# Editing a minibinder against a fungal protein-tyrosine-phosphatase

The target, a protein-tyrosine-phosphatase from Mycosphaerellales: MARFWEFAQLSDSFKGMSWFDRVPKMSEKLYIGGLSALYKEPDPLKDGGVTHVLSALDFDVRDSKQLKDYQHLTISVDDDPNEDLLSHFPQTNAFIDAGLQNGGGVFVHCAMGVSRSATFVCAYLMWKHKISSESALKWLREGRKRATPNAGFMEQLAVYDAMLHAEDQSTRDAILQKWKKSRKGSSKL

The starting binder, 66 residues long: MSSKEEFDAFIEAFLDIKSTGDVTGLEEVLRNINPGNKEFYVFFIFDHAPDDLDPDELDRLDEVLQ

Predicted structure:
Amino acid sequence: MARFWEFAQLSDSFKGMSWFDRVPKMSEKLYIGGLSALYKEPDPLKDGGVTHVLSALDFDVRDSKQLKDYQHLTISVDDDPNEDLLSHFPQTNAFIDAGLQNGGGVFVHCAMGVSRSATFVCAYLMWKHKISSESALKWLREGRKRATPNAGFMEQLAVYDAMLHAEDQSTRDAILQKWKKSRKGSSKL
Amino acid sequence: MSSKEEFDAFIEAFLDIKSTGDVTGLEEVLRNINPGNKEFYVFFIFDHAPDDLDPDELDRLDEVLQ
Repeated sequence: MARFWEFAQLSDSFKGMSWFDRVPKMSEKLYIGGLSALYKEPDPLKDGGVTHVLSALDFDVRDSKQLKDYQHLTISVDDDPNEDLLSHFPQTNAFIDAGLQNGGGVFVHCAMGVSRSATFVCAYLMWKHKISSESALKWLREGRKRATPNAGFMEQLAVYDAMLHAEDQSTRDAILQKWKKSRKGSSKL
Repeated sequence: MSSKEEFDAFIEAFLDIKSTGDVTGLEEVLRNINPGNKEFYVFFIFDHAPDDLDPDELDRLDEVLQ
């Protein structure tokens, strides 16, 4: 394909780009990537032993032919700093954790595999392994260098870190509600 | 056009190339995409285009994506 897209290969945006990468340093089959992976031949999801797919997109792909053989969860969110991913972390963490049981594999993706999917993978690593948001992102980037949550999502991961260190559910709820109020108060005008 | 409508149109036109070898439908879709999605579509085409697609058809896609 070098001749076909020669100009695209000169772009920094395309250098070394992968659509399907394994989260390193764990025995479980957790993968991160982009929507393009669902259309690749040969199928990297089947080769990787994927059984569960988490889609973080601003539209629904659940009825896609490519997803018919997988357990799937779709979270409808944009790659926009003001989108609320934080409220979804309990659901997405549970989905990922369940999918990794008994030799299963989980593919977490958004459109480009850079921001939304990276955020959900980091939240899982933080919850599962009791590590900071910065450590989770550093870990993820060892397997996918392009993983770069946007600034609003990085803020949400930091809030989640505080929630995970809270003494009880009431404190966690208070932290979440404080964050929700602060984003609404700053979004208009 | 919504992101879903745009993506669905892209996928339909792209898969049509695999059977026809003709990029005309895809050219039309690419002229009307949200510019913020261009990088995704360029990389998708790069990864999935048939190896035997006519060089003249490839040149047409290259021009639209400039």

The binder initially rests its first and third helices against a largely hydrophobic target surface that includes Phe14, Trp19, Leu35, Tyr39, Phe59 and Met112, with polar Ser36, Lys40 and Asp58 alongside. Its third and fourth helices also meet the target's Trp5.

All structures and binding effects here are computed rather than measured, and may be mistaken. Every edit is made in the binder, and each variant is compared with the baseline, the best design up to that point.

## 1. Positions 7 and 39

Phenylalanine 7 lies against the target's Leu35, Tyr39 and Phe59, and glutamate 39 against its Met112. If you tried phenylalanine 7 to leucine with glutamate 39 to aspartate, what would you anticipate?

Result: Essentially no change in predicted binding, so the baseline stays. Leu7 keeps the target's Leu35 and Phe59 but loses Tyr39, and the shorter Asp39 has no lasting contact. Those contacts seem dispensable here.

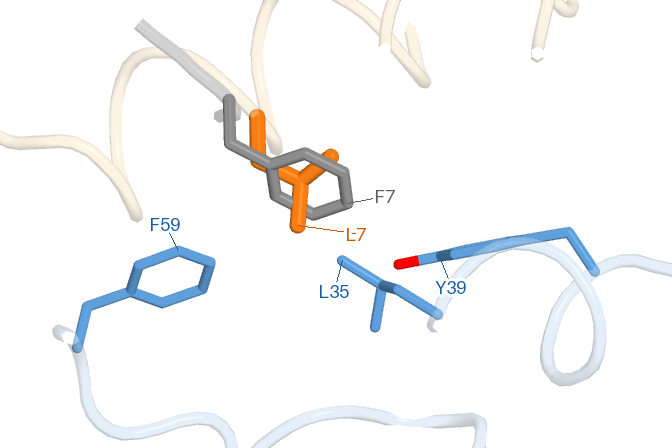
Phenylalanine 7 to leucine, with the old side chain gray, the new one orange, and the target's Leu35, Tyr39 and Phe59 blue. In every panel, a dashed line is a polar contact in that particular model; the discussion ignores those that don't recur across predictions.

## 2. Positions 11, 43 and 62

Isoleucine 11 touches the target's Tyr39, phenylalanine 43 its Phe14, Met17 and Trp19, and aspartate 62 grazes its Trp5. After isoleucine 11 to tyrosine, phenylalanine 43 to isoleucine and aspartate 62 to glutamate, how well does the binder bind?

Result: Probably about as well as before, by prediction, and nothing is kept. Tyr11 still meets the target's Tyr39, Ile43 adds its Met112, and Glu62 reaches its Phe7. The binder's Ile45 loses the target's Trp5, so gains and losses may cancel.

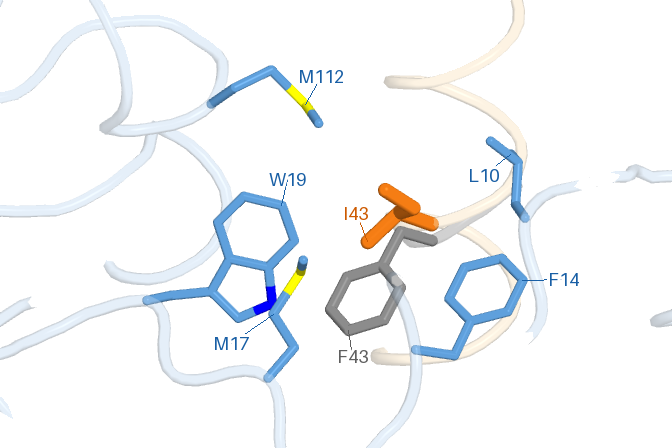
Phenylalanine 43 to isoleucine, with the target's Leu10, Phe14, Met17, Trp19 and Met112.

## 3. Positions 15 and 43

Leucine 15 has no steady partner, while phenylalanine 43 sits against the target's Phe14, Met17 and Trp19. Can a variant with leucine 15 to glutamate and phenylalanine 43 to leucine out-bind the baseline?

Result: Yes, it is predicted to, and it becomes the baseline. Leu43 keeps the target's Phe14 and Trp19 and trades Met17 for Met112. Glu15 has no steady contact. Leucine may fit this hydrophobic patch better, or glutamate may suit an exposed position; the pair cannot be separated.

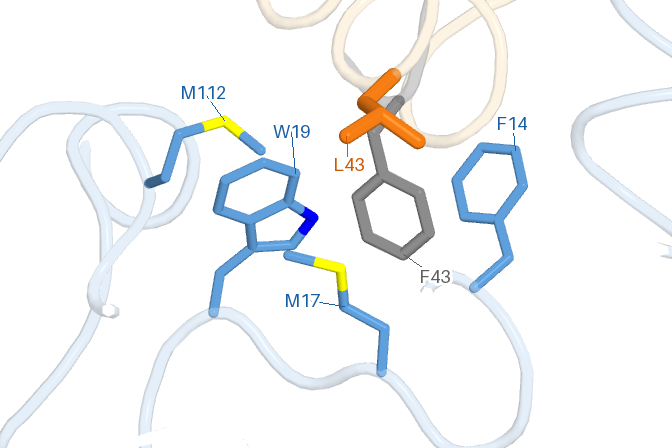
Phenylalanine 43 to leucine, with the target's Phe14, Met17, Trp19 and Met112.

## 4. Position 48

Histidine 48 hydrogen-bonds to the target's Ser36 and leans on its Tyr39 and Lys40. After histidine 48 to valine, does the binder attach better than before?

Result: Yes, it attaches better in the model, and the edit is kept. Val48 nestles against the target's Ser36 and Tyr39. The binder's neighbouring Asp47 now touches the target's Trp19, hydrogen-bonds to Ser36 and makes a backbone hydrogen bond with Lys40. The compact valine may let this end of the third helix settle closer.

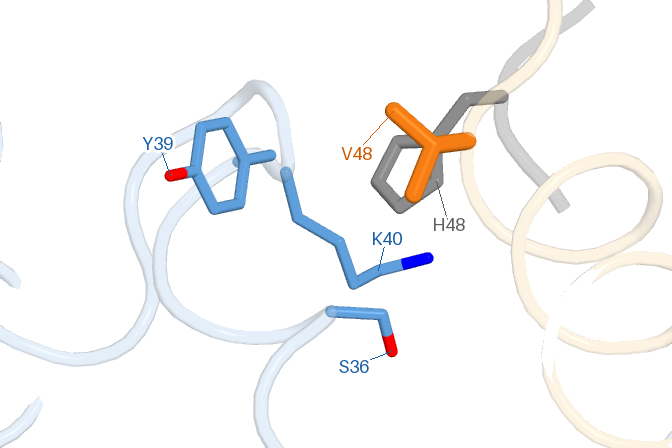
Histidine 48 to valine, with the target's Ser36, Tyr39 and Lys40.

## 5. Positions 43, 48 and 58

Leucine 43 touches the target's Phe14 and Trp19, valine 48 its Ser36 and Tyr39, and leucine 58 its Trp5. Is the combination of leucine 43 to valine, valine 48 to leucine and leucine 58 to glutamine bad news for binding?

Result: Yes, the prediction is bad news, and the baseline holds. Val43 keeps its partners, and Gln58 hydrogen-bonds to the target's Arg3 and Trp5. Leu48 reaches the target's Lys40, while the binder's Asp47 loses its packing and backbone bond there. Crowding at 48 is a plausible cause, though the other edits may contribute.

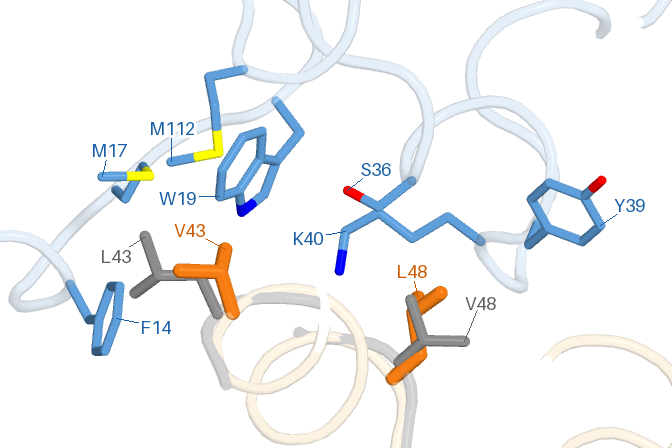
Leucine 43 to valine and valine 48 to leucine, with the target's Phe14, Trp19, Ser36, Tyr39 and Lys40.

## 6. Position 66

Glutamine 66, at the binder's tail, only brushes the target's Met1 and Arg3. Is the glutamine 66 to isoleucine variant a weaker or stronger partner?

Result: Apparently neither, as computed, so it is set aside. Ile66 finds no steady partner. A hydrophobic side chain probably offers little where it has nothing to bury itself against.

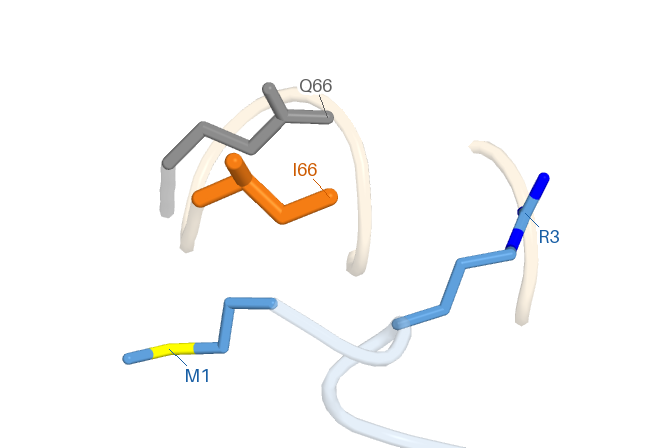
Glutamine 66 to isoleucine, with the target's Met1 and Arg3.

## 7. Position 58

Leucine 58, in the fourth helix, rests on the target's Trp5. What would you expect from leucine 58 to lysine?

Result: Essentially no predicted change, and leucine stays. Lys58 still lies on the target's Trp5 and makes a backbone hydrogen bond with it. Lysine's long carbon chain can probably stand in for leucine against the ring.

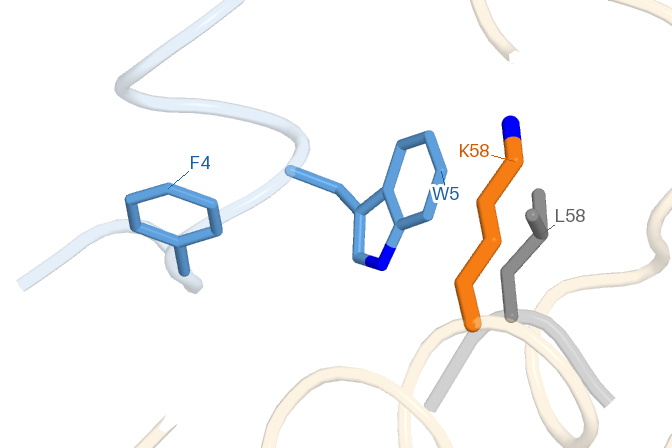
Leucine 58 to lysine, with the target's Phe4 and Trp5.

## 8. Position 47

Aspartate 47 touches the target's Trp19, hydrogen-bonds to its Ser36, and makes both a salt bridge and a backbone hydrogen bond with its Lys40. After aspartate 47 to tyrosine, how well does the binder bind?

Result: Probably better than before, the model suggests, and this is the new baseline. Tyr47 gives up the salt bridge and the bond to Ser36, but packs against all three target residues and keeps the backbone bond. An uncharged residue may sit more comfortably beside the target's Trp19, since partly burying a carboxylate is costly.

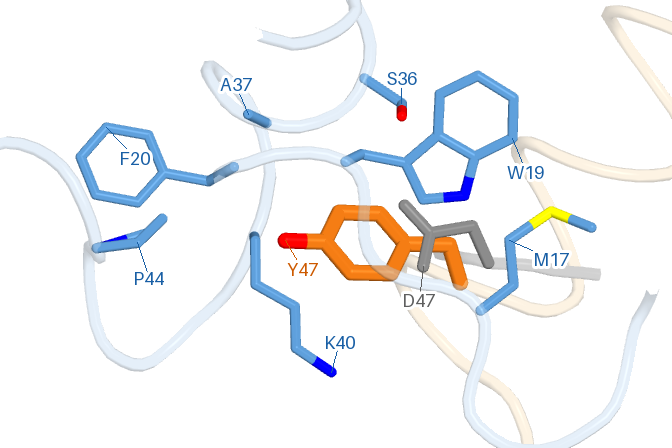
Aspartate 47 to tyrosine, with target residues including Trp19, Ser36 and Lys40.

## 9. Positions 39, 46 and 50

Glutamate 39 touches the target's Met112, phenylalanine 46 its Trp5, and proline 50 has no regular partner. Can glutamate 39 to leucine, phenylalanine 46 to methionine and proline 50 to glycine together beat the baseline?

Result: Yes, they are predicted to, and all three carry forward. Leu39 meets the target's Phe7 and Met46 its Ala8, while Gly50 stays out of contact. Replacing a charge with leucine may suit these nonpolar surroundings, but no edit can be credited alone.

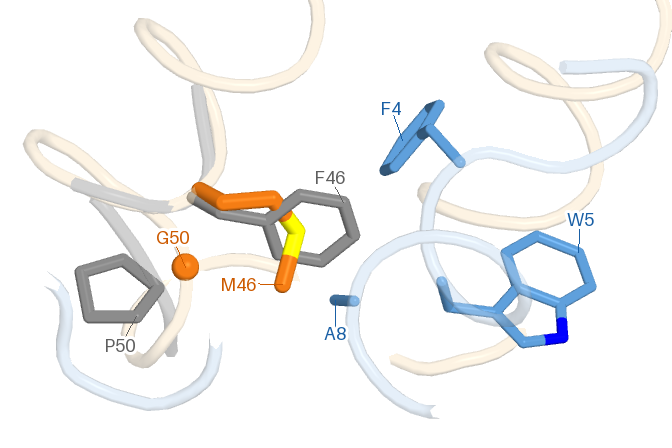
Phenylalanine 46 to methionine and proline 50 to glycine, with the target's Phe4, Trp5 and Ala8.

## 10. Positions 7, 39 and 62

The binder's phenylalanine 7 touches the target's Leu35, Tyr39 and Phe59, and leucine 39 the target's Phe7. Aspartate 62 lies along the target's Arg3, Phe4 and Trp5, hydrogen-bonding to Phe4's backbone. Does the binder attach better after phenylalanine 7 to threonine, leucine 39 to tyrosine and aspartate 62 to glutamate?

Result: No, it is predicted to attach far less well, and the variant is dropped. The binder cannot be placed reliably, so there are no new contacts to read. Small, polar threonine may leave a hydrophobic gap that leucine could still fill in variant 1, though the other edits remain suspects.

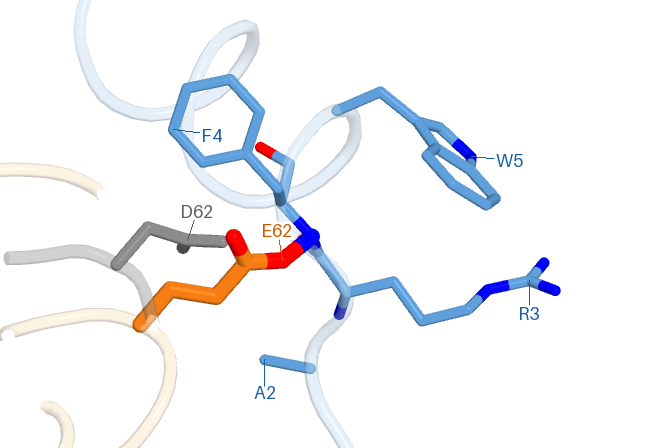
Aspartate 62 to glutamate, with the target's Ala2, Arg3, Phe4 and Trp5.

## 11. Positions 3, 47 and 62

Serine 3 hydrogen-bonds to the target's Asp58 and touches its Phe59. Tyrosine 47 covers the target's Trp19, Ser36 and Lys40, and aspartate 62 its Arg3, Phe4 and Trp5. Are serine 3 to arginine, tyrosine 47 to asparagine and aspartate 62 to serine bad news together?

Result: No, the prediction is neither good nor bad, and the baseline stands. The binder's Arg3 touches only the target's Phe59, and Ser62 only its Phe4. Asn47 hydrogen-bonds to the target's Ser36 and keeps the backbone bond with Lys40. A ring may not be essential at 47, although the edits could offset one another.

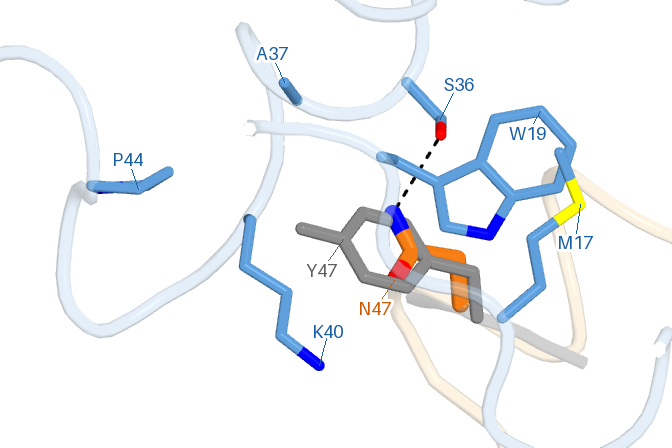
Tyrosine 47 to asparagine, with target residues including Trp19, Ser36 and Lys40.

## 12. Position 55

Proline 55, in the fourth helix, has no lasting contact with the target. Does proline 55 to glutamate make a weaker or stronger partner?

Result: Neither, by prediction, so proline remains. Glu55 also lacks a steady partner, which suggests a position at the margin of the interface.

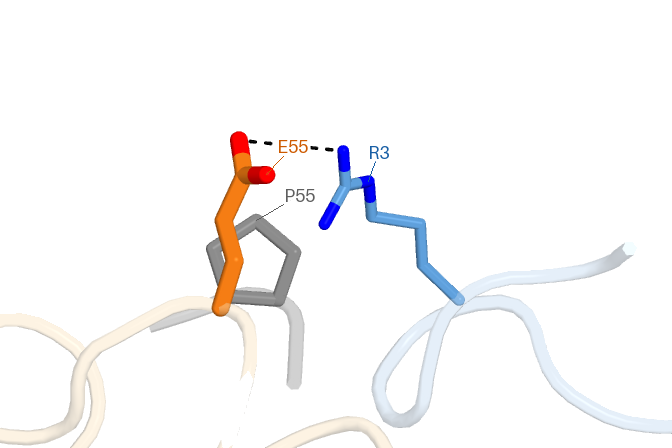
Proline 55 to glutamate, with the target's Arg3.

## 13. Positions 3, 42 and 57

Serine 3 contacts the target's Asp58 and Phe59, valine 42 touches its Phe4, and glutamate 57 has no steady partner. What would you anticipate from serine 3 to arginine, valine 42 to glycine and glutamate 57 to aspartate?

Result: A predicted improvement, and all three join the baseline. The binder's Arg3 forms a salt bridge with the target's Asp58 and lies on its Phe59. Gly42 only skims the target's Phe4 and Trp5, the binder's Leu39 picks up Phe4, and Asp57 stays unengaged. The salt bridge may help, but arginine did not form it in variant 11, so room made by glycine may matter too.

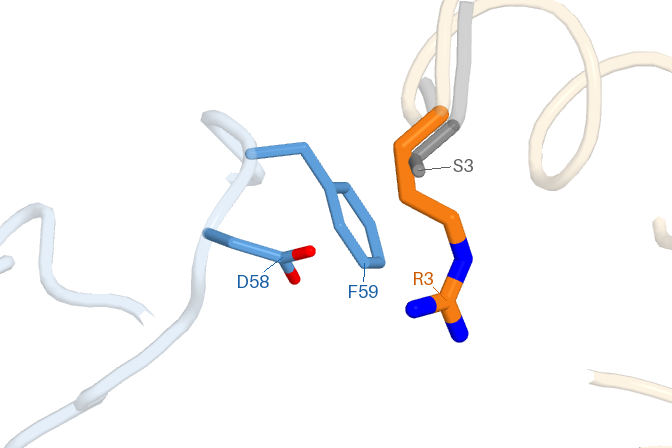
Serine 3 to arginine, with the target's Asp58 and Phe59.

## 14. Positions 9, 31 and 58

Alanine 9 and arginine 31 have no steady target contact. Leucine 58 rests on the target's Trp5 and makes a backbone hydrogen bond with it. After alanine 9 to leucine, arginine 31 to tyrosine and leucine 58 to lysine, how well does the binder bind?

Result: Probably less well, according to the model, so the edits are discarded. Leu9 and Tyr31 remain off the interface and Lys58 keeps the old contacts, though the binder's Leu65 loses the target's Trp5. Lysine alone was neutral in variant 7, and the contacts do not clearly explain this decline.

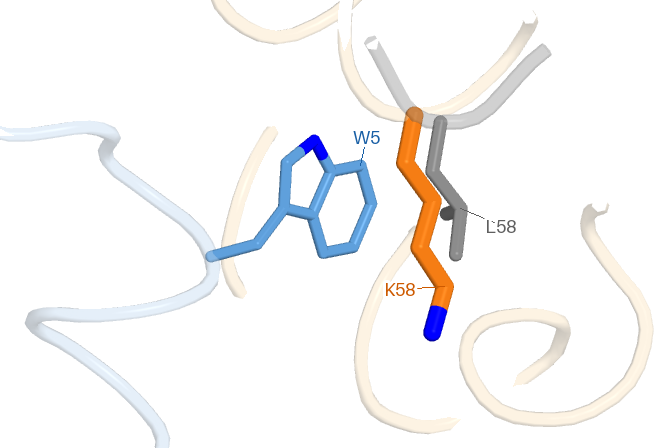
Leucine 58 to lysine, with the target's Trp5.

## 15. Positions 55, 58 and 64

Proline 55 and valine 64 make no steady contact, while leucine 58 lies on the target's Trp5. Can proline 55 to glutamate, leucine 58 to lysine and valine 64 to alanine out-bind the baseline?

Result: No, they are predicted to tie, and the baseline stays. Glu55 forms a salt bridge with the target's Arg3, Lys58 holds its Trp5, and Ala64 has no partner. The binder's Leu53 gains that tryptophan as Leu65 loses it. An exposed salt bridge, competing with water, may be worth little.

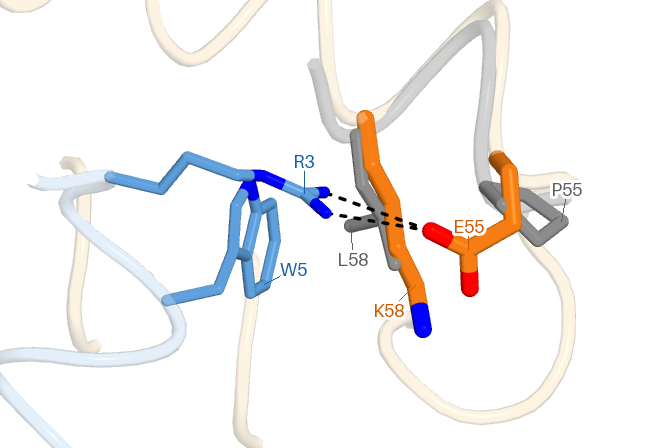
Leucine 58 to lysine and proline 55 to glutamate, with the target's Arg3 and Trp5.

## The best design

The best design is variant 13, which also carries the edits of variants 3, 4, 8 and 9. It is predicted to bind far better than the start, with a confidently modelled interface.

Its sequence: MSRKEEFDAFIEAFEDIKSTGDVTGLEEVLRNINPGNKLFYGLFIMYVAGDDLDPDDLDRLDEVLQ

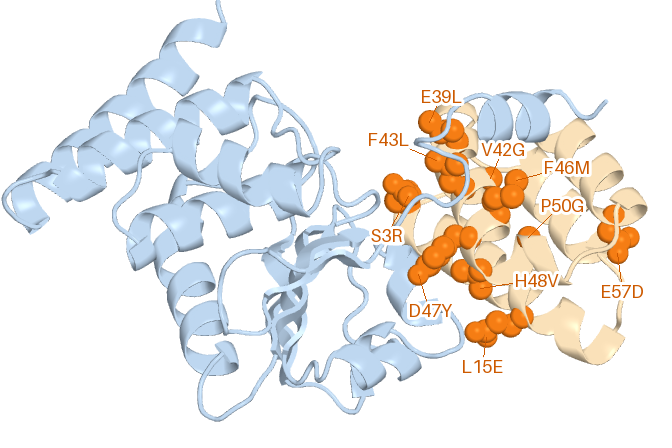
The final complex, with the target pale blue, the binder pale orange, and side chains that differ from the start as orange spheres.

## What does this target want?

The predictions favor a hydrophobic centre. The binder's Phe7, Ile11, Phe40 and Phe44 cover the target's Leu35, Tyr39, Phe59 and Met112, and Leu43 fits against its Phe14, Trp19 and Met112. The best-supported choices, each tested alone, are compact valine at 48 and tyrosine at 47, beside the target's Ser36, Tyr39 and Lys40.

Around the target's Phe4 and Trp5, the favored design supplies nonpolar side chains at 39, 45, 46, 58 and 65, though lysine also serves at 58. Its Asp62 hydrogen-bonds to the target's backbone there. At the rim, the binder's Arg3, Glu15 and Lys18 pair with the target's Asp58, Lys65 and Glu41, although none of these salt bridges was tested alone.

The predictions disfavor aspartate at 47 and histidine at 48. More tentatively, since these edits came in groups, they argue against a small polar residue at 7, tyrosine at 39, valine at 43, leucine at 48, and bulky hydrophobic residues at 9 and 31, away from the interface.